# A nanobody against N-acetyltransferase GCN5

The target was N-acetyltransferase GCN5 from Methylobacterium oxalidis, possibly a single domain of it.

Target sequence: MSTRSTTSIRRARETDAPALSAVFDAAWREAYRGIIPGIALERLISQRDGRWWRGALRRGRPIAVVETPAGVVGYAAYGRARSGALKAEGEIDELYLAPEYQGLGLGRRLFRAVRNDLGDHGLPRVGVWSLEENERAATFYEGLGGIAGPRTLDRIAGVRLAKVGYLFR

Starting nanobody, numbered sequentially along the chain: QVQLQESGGGLVQAGGSLRLSCAASGTDSDFGRMGWYRQAPGKERELVAGIYSSGSTNYADSVKSRFTISRDNAKNTVYLQMNSLKPEDTAVYYCAASPFGIGGDDYWGQGTQVTVSS

This is the structural model for those sequences.
């Protein structure tokens, strides 16, 4: 990679909170428009402001960031599994890139860095929940070798939506 | 504005029981996931129990069989019944909720102290 020294993956710091907010806003608007009711989506975006992101960082569940010369352009939140249905030790709660940085291999790099960190902490098998209607996420996780496993219906923002668990050995 | 309010914490002797409640208020209280976390002094916050709108639950190994999470959708309230309490259960307990049931928890209460004396 001819510009490798200009892109890195590291643990997030509290000073990243404004950038995390911006990535979340852009990525979620793009990913969930037409899937999640717009009023509910905008309410969540408003809730997850810079103060919210500083709180998330202080709560201690790991967040990794993709940093470029343009700043932080992606993140993943992850840790010990929160869902028994995934039958995994680790879980990726969120993995998102700003829209203009998608399709450049950065998501794969972030995923692998997160898998390595989870493995180093005794959490080698990993699960990820994604909405079934999120076709880009399905393509991404399947392309990384994820196996679609459990499917459930949950109430999400006042509607019932299907989600799919992707399992990584 | 969604707000989560915990109650039911306090001081209890080892072997005793407590029931925590978390009432959600605001314009939208229909959450895909609600749960309880705890943080003891000098330790990382950890998941205690979670409950999804599907009815699926999960528990930390350290509390399995002793704690029970439930939700009352009519009251927009999640409960944590804590039995056979041990000194190592001493922590601040936080209610959390995710409207989407995917990703991390979005809304957090301010916490309620549980202290278990020997």
């Amino acid at each position: 990679m001819s510009t490798r020294s200009t892109t890195s993956i590291r643990r997030a710091r509290e000073t990243d909170a404004p950038a995390l907010s911006a990535v979340f806003d852009a990525a979620w608007r793009e990913a969930y428009r037409g899937i999640i009711p717009g009023i509910a989506l905008e309410r969540l975006i408003s809730q997850r402001d810079g103060r919210w992101w500083r709180g998330a960082l202080r709560r201690g569940r790991p967040i990794a960031v993709v940093e470029t010369p343009a700043g932080v352009v992606g993140y993943a939140a992850y840790g010990r599994a929160r869902s028994g249905a995934l039958k995994a030790e680790g879980e990726i709660d969120e993995l998102y890139l700003a829209p203009e940085y998608q399709g450049l291999g950065l998501g794969r790099r972030l995923f692998r860095a997160v898998r390595n960190d989870l493995g180093d902490h005794g959490l080698p098998r990993v699960g990820v929940w994604s909405l079934e209607e999120n076709e880009r996420a399905a393509t991404f996780y399947e392309g990384l070798g994820g196996i679609a496993g459990p499917r459930t219906l949950d109430r999400i923002a006042g509607v019932r939506l299907a989600k799919v668990g992707y399992l990584f050995r | 504005q969604v707000q989560l309010q915990e109650s039911g914490g306090g001081l209890v002797q080892a072997g005793g029981s407590l029931r925590l409640s978390c009432a959600a208020s605001g314009t939208d209280s229909d959450f895909g996931r609600m749960g309880w976390y705890r943080q003891a002094p000098g330790k990382e916050r950890e998941l205690v129990a979670g409950i999804y709108s599907s009815g699926s639950t999960n528990y930390a190994d350290s509390v399995k069989s002793r704690f029970t999470i439930s939700r009352d959708n009519a009251k927009n309230t999640v409960y944590l019944q804590m039995n056979s309490l041990k000194p190592e259960d001493t922590a601040v307990y936080y209610c959390a909720a995710s409207p989407f049931g995917i990703g991390g928890d979005d809304y957090w209460g301010q916490g309620t102290q549980v202290t278990v004396s020997s």

All structures and binding effects were predicted from computer models of the interface, not measured.

## CDR1 and the CDR3 tip

For binding to the target, R33Y in CDR1 was predicted to be strongly detrimental. In the starting design, which served as the first template, R33 sat near the like charge of target R82. Tyrosine instead packed against R82, and binder N58 gained a hydrogen bond to the backbone of target G84. These apparently favorable changes did not explain the loss.

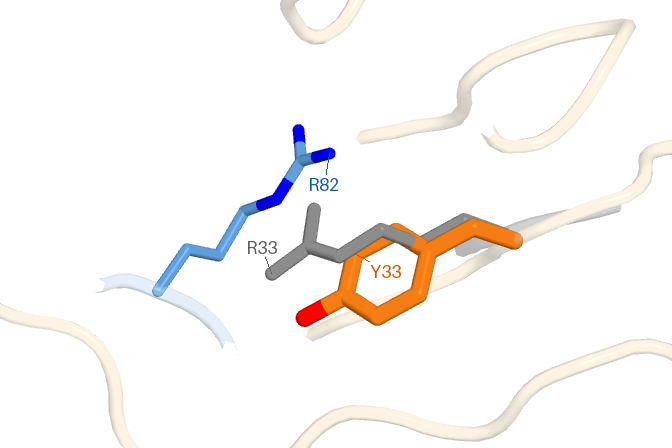
R33Y beside target R82, with the old side chain in gray, the new one in orange and target residues in blue. In every panel, a dashed line is a polar contact in that particular model; the discussion ignores those that don't recur across predictions.

Bearing R33T/G101S, the binder was predicted to bind far less strongly. R33 had faced target R82, and the backbone of G101 in CDR3 had hydrogen-bonded to target K163. The mutant could not be placed reliably on the target, and neither edit could be blamed alone.

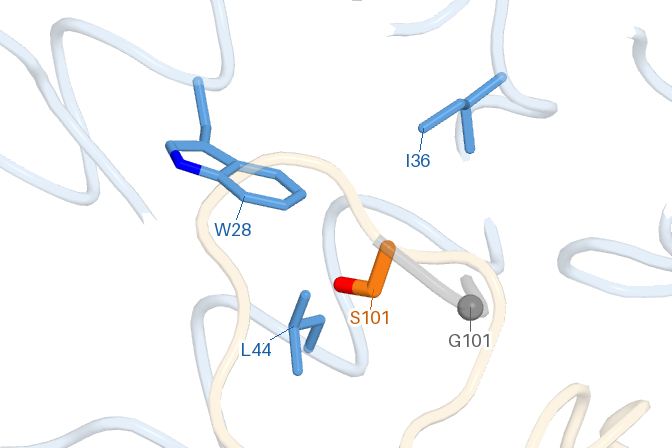
G101S, overlaid on the template's pose, with target W28, I36 and L44.

G32F/F100S made predicted binding much weaker. In CDR1, G32 had only grazed target R155, whereas phenylalanine packed against target D154. In CDR3, F100 had rested on the nonpolar target residues I36, A40, L44 and I156, of which serine kept only L44. The binder shifted, and its S53 lost a hydrogen bond to D154. Lost hydrophobic packing, added bulk at position 32 or both could have been responsible.

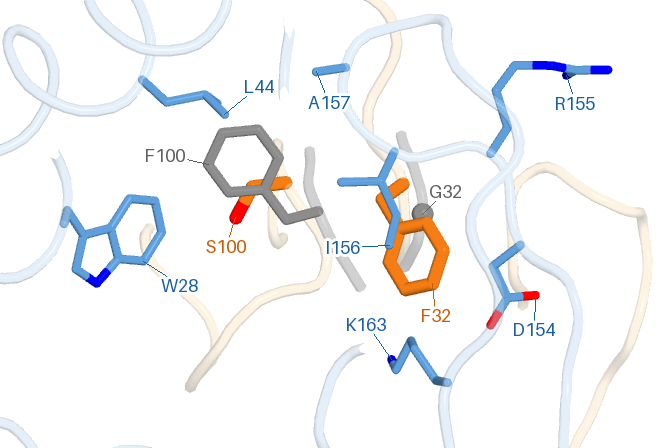
G32F/F100S with target W28, L44, D154, I156 and K163.

## CDR2 and the body of CDR3

Y52D/G103S was an affinity-enhancing change in the model, and this mutant became the template. Y52 in CDR2 had made only glancing contacts, while aspartate packed against target S83. In CDR3, S103 kept the glycine's backbone hydrogen bond to target R82 and gave up the one to D93, but its side chain packed against target W28 and E94.

The binder also settled differently, with its S56 against target A85, its T57 backbone bonded to target G84 and its framework L47 on target R80. This closer fit along the target's loop may have outweighed losses such as the bond from binder G101 to target K163, though the two edits' shares were not separated.

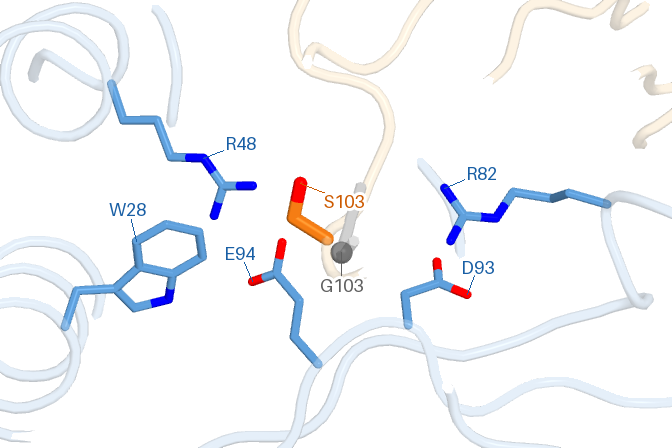
G103S with target W28, R82, D93 and E94.

Against the new template, the D105T mutant was predicted to bind far more weakly. D105 in CDR3 had formed a salt bridge with target R82, whereas threonine merely brushed R82 and target W52. A neutral hydroxyl was probably a poor substitute for a carboxylate facing arginine.

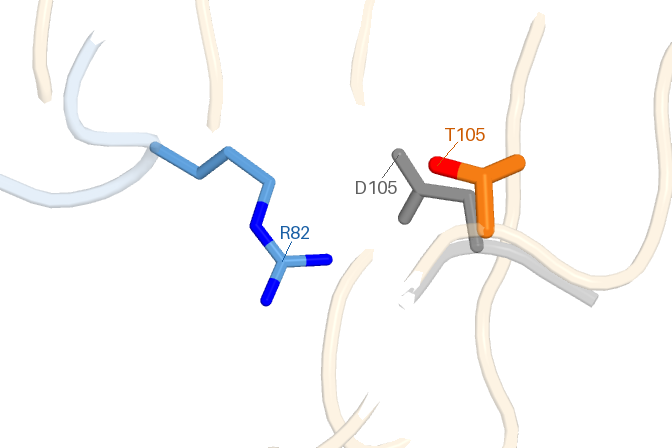
D105T beside target R82.

P99N in CDR3 was predicted to be roughly neutral for binding. Asparagine packed against target L44, as proline had, and both it and binder Y107 gained hydrogen bonds to target Q47. Binder F100, however, lost contact with target D154. The extra polar contacts brought no clear benefit, and the template kept proline.

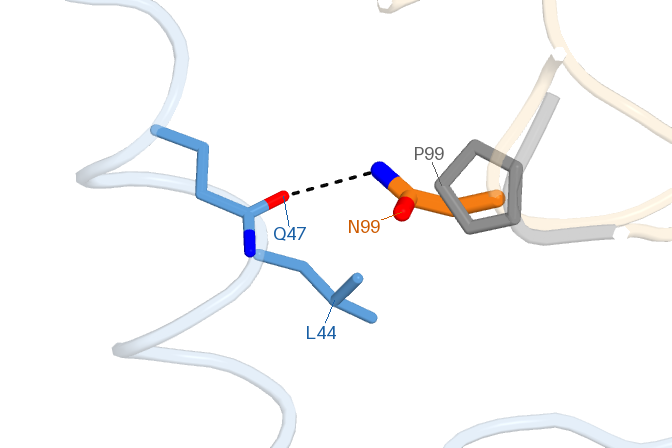
P99N with target L44 and Q47.

With I51G/T57L in CDR2, the binder was expected to bind less strongly. Position 51 hardly reached target R82 before or after, but L57 lost the backbone hydrogen bond that T57 had made with target G84. Binder L47 and D52 also came off target R80 and S83, while binder S53 and S54 gained contacts at target L153 and T152. CDR2 seemed to have loosened from the target's loop, through either edit or both.

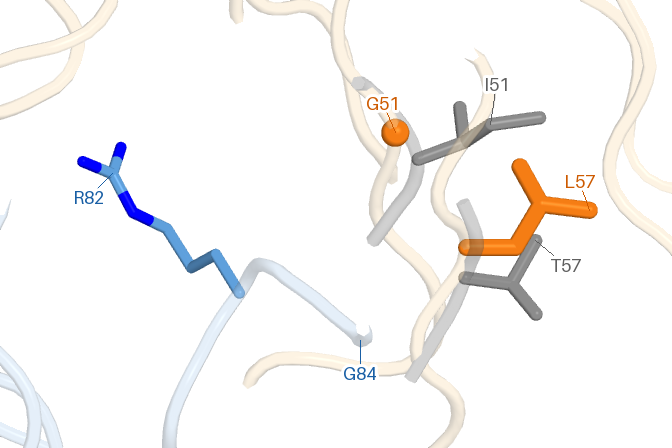
I51G/T57L with target R82 and G84.

I102G made computed binding much weaker. At the CDR3 tip, I102 had nestled among target Y32, W129, S130, L131 and K163. Glycine left that largely hydrophobic pocket empty and only skimmed target D93, and the backbone of binder G104 lost its hydrogen bond to target E94. The branched side chain was evidently an anchor that probably also positioned the loop around it.

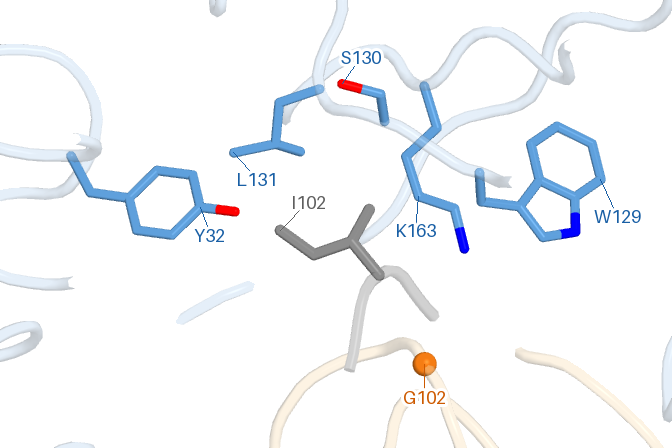
I102G with target Y32, W129, S130, L131 and K163.

## The target surface around R82 and K163

G32S in CDR1 was predicted to enhance affinity and was carried into the template. Glycine had scarcely met target D154, whereas serine hydrogen-bonded to target K163. Binder Y107 also gained a hydrogen bond to target Q47, although binder S56 no longer packed on target A85. A small side chain may have suited this polar spot by adding contact or steadying CDR1 without crowding it.

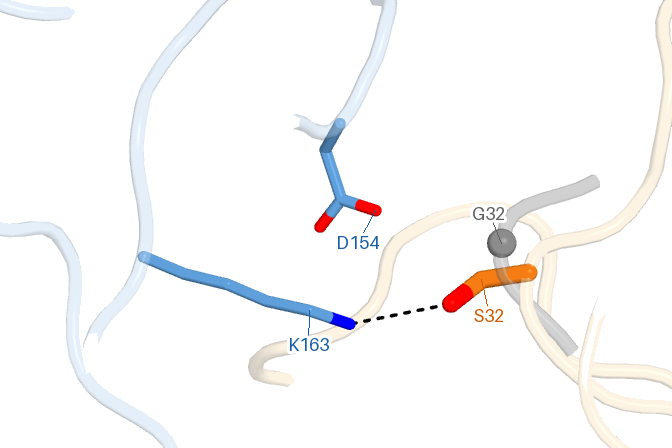
G32S with target D154 and K163.

Compared with that template, the D105A mutant bound far more weakly in the model. Alanine could not keep the salt bridge to target R82, and binder R45 and S56 lost hydrogen bonds to the backbone of target R59 and G84. Threonine and alanine had now given the same result, pointing to the negative charge as the important feature.

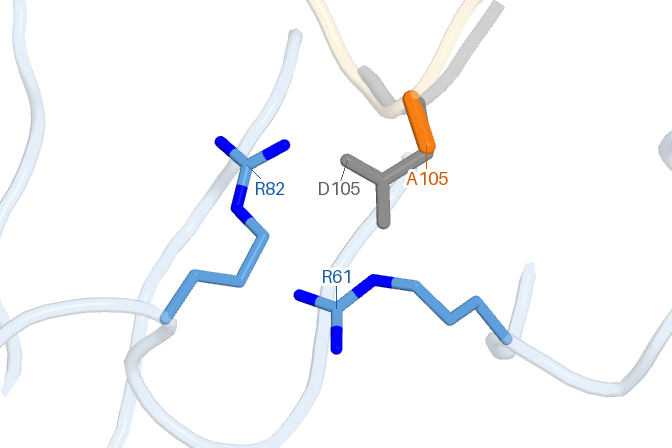
D105A with target R61 and R82.

On the current template, R33Y was predicted to be about neutral and was not kept. R33 had packed against target R82 while lying near the positive charges of both R82 and K163. Tyrosine removed that repulsion and packed against target R82 and S83, but binder S32 lost its bond to K163 and binder F100 came off target W28 and I36. Gains and losses may have cancelled. The same edit had been costly in the starting design, so its effect depended on the surrounding sequence and pose.

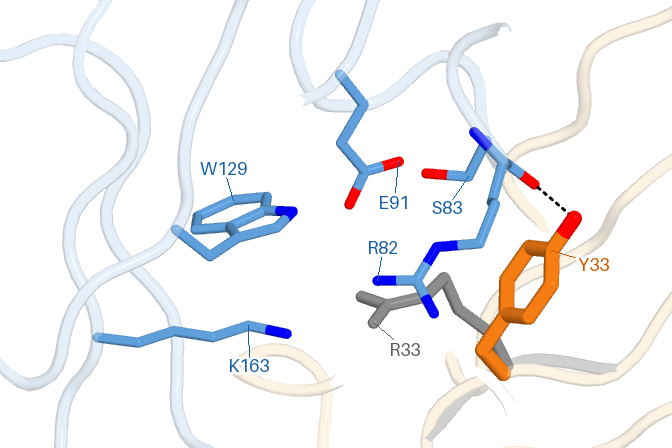
R33Y with target R82, S83 and K163.

Carrying R33Y/P99N/F100L, the binder was predicted to bind more strongly, and all three edits entered the template. Y33 packed against target R82 without the charge repulsion. N99 reached target L44, with which P99 had by then no stable contact. L100 packed against target D154 and I156, whereas F100 had touched target W28, I36, L44 and I156. Framework W108 additionally settled against target W52, A56 and G60, and like-charge encounters eased at binder R45 and D106.

Neither R33Y nor P99N had helped singly on earlier templates, and F100L was never tried alone, so the gain could be assigned only to the combination.

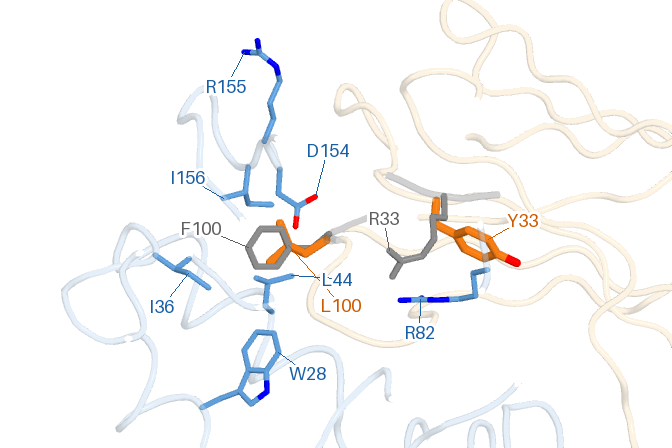
R33Y and F100L with target W28, I36, L44, R82, D154 and I156.

## The CDR2 flank, CDR1 and the CDR3 base

Y59L made no appreciable difference to predicted binding, and the template stayed unchanged. Y59, at the end of CDR2, had only just reached target R80, and leucine made no lasting contact. This peripheral position apparently contributed little with either side chain.

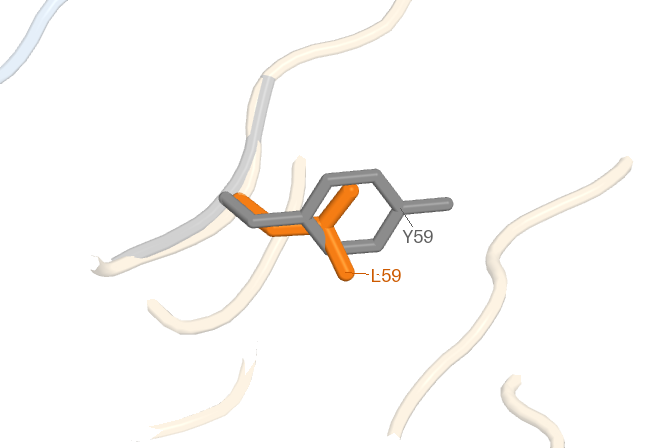
Y59L, with no target residue close enough to be drawn.

S32P was an essentially affinity-neutral change in the model and was not adopted. Serine had hydrogen-bonded to target D154 and K163, while proline lay only lightly against D154. CDR3 contacts were reshuffled: binder N99 bonded to target Q47, and binder L100 exchanged target D154 for W28 and L44. The serine's hydrogen bonds were thus replaceable, suggesting that a compact residue less flexible than glycine might be enough.

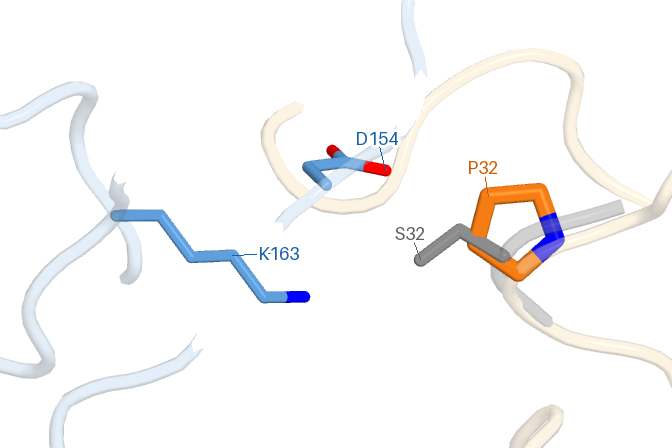
S32P with target D154 and K163.

Relative to the template, the S32Y/S56K mutant was predicted to bind far more weakly. S32 had bonded to target D154 and K163, and S56 in CDR2 to the backbone of target G84 and A85. No dependable bound arrangement emerged for the mutant. Either larger side chain might have crowded a site where serine fitted closely.

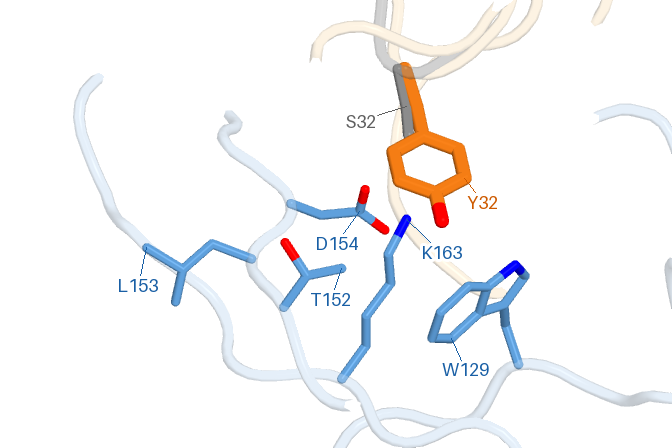
S32Y, overlaid on the template's pose, with target W129, D154 and K163.

For target binding, D106L in CDR3 was computed to be highly detrimental. D106 had formed a salt bridge with target R48, a hydrogen bond with target Q47 and a backbone hydrogen bond with target W52. The mutant's placement was too uncertain to read contacts from, but leucine could supply neither the charge nor the side-chain hydrogen bonding, a likely reason for the loss.

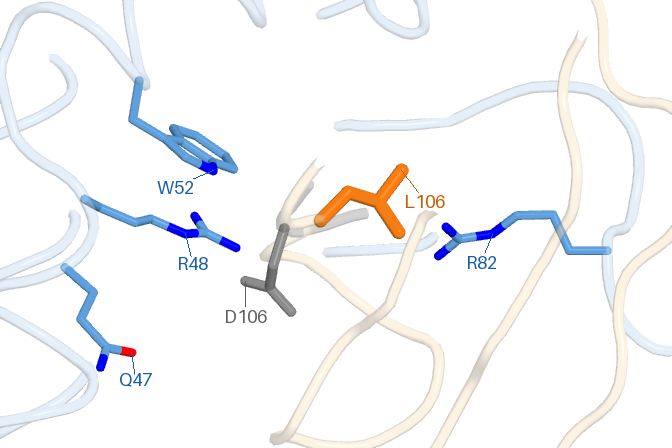
D106L with target Q47, R48, W52 and R82.

## The whole interface

The best design carried G32S/R33Y/Y52D/P99N/F100L/G103S. It had a confidently modelled interface and was predicted to bind far better than the starting nanobody.

Final sequence: QVQLQESGGGLVQAGGSLRLSCAASGTDSDFSYMGWYRQAPGKERELVAGIDSSGSTNYADSVKSRFTISRDNAKNTVYLQMNSLKPEDTAVYYCAASNLGISGDDYWGQGTQVTVSS

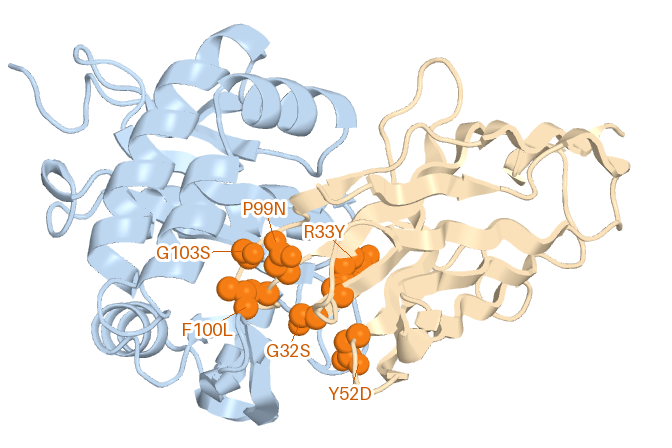
The final complex, with the target in pale blue, the binder in pale orange and side chains that differ from the start as orange spheres.

The predictions favored a CDR3 that paired a hydrophobic anchor with acidic side chains. Binder I102 filled the pocket lined by target W28, Y32, W129 and L131, while binder D105 and D106 met target R82 and R48. Removing the anchor or either charge was heavily penalized. Less certainly, since they arrived with other edits, the models favored a nonpolar residue at binder position 100 against target I156, and serine at 103 against target W28 and E94.

Around this core, the predictions favored a compact residue at binder position 32, serine or proline, near target D154 and K163. They also favored CDR2 lying along the target's S83–A85 loop through binder D52, S56 and T57, with framework L47 and W108 adding packing. Mutants with an aromatic residue at binder position 32, lysine at 56 or I51G/T57L were disfavored, although each involved paired edits. Y33 was favored only in combination, so removing a like-charge pair, like adding a hydrogen bond, was no guarantee of better predicted binding.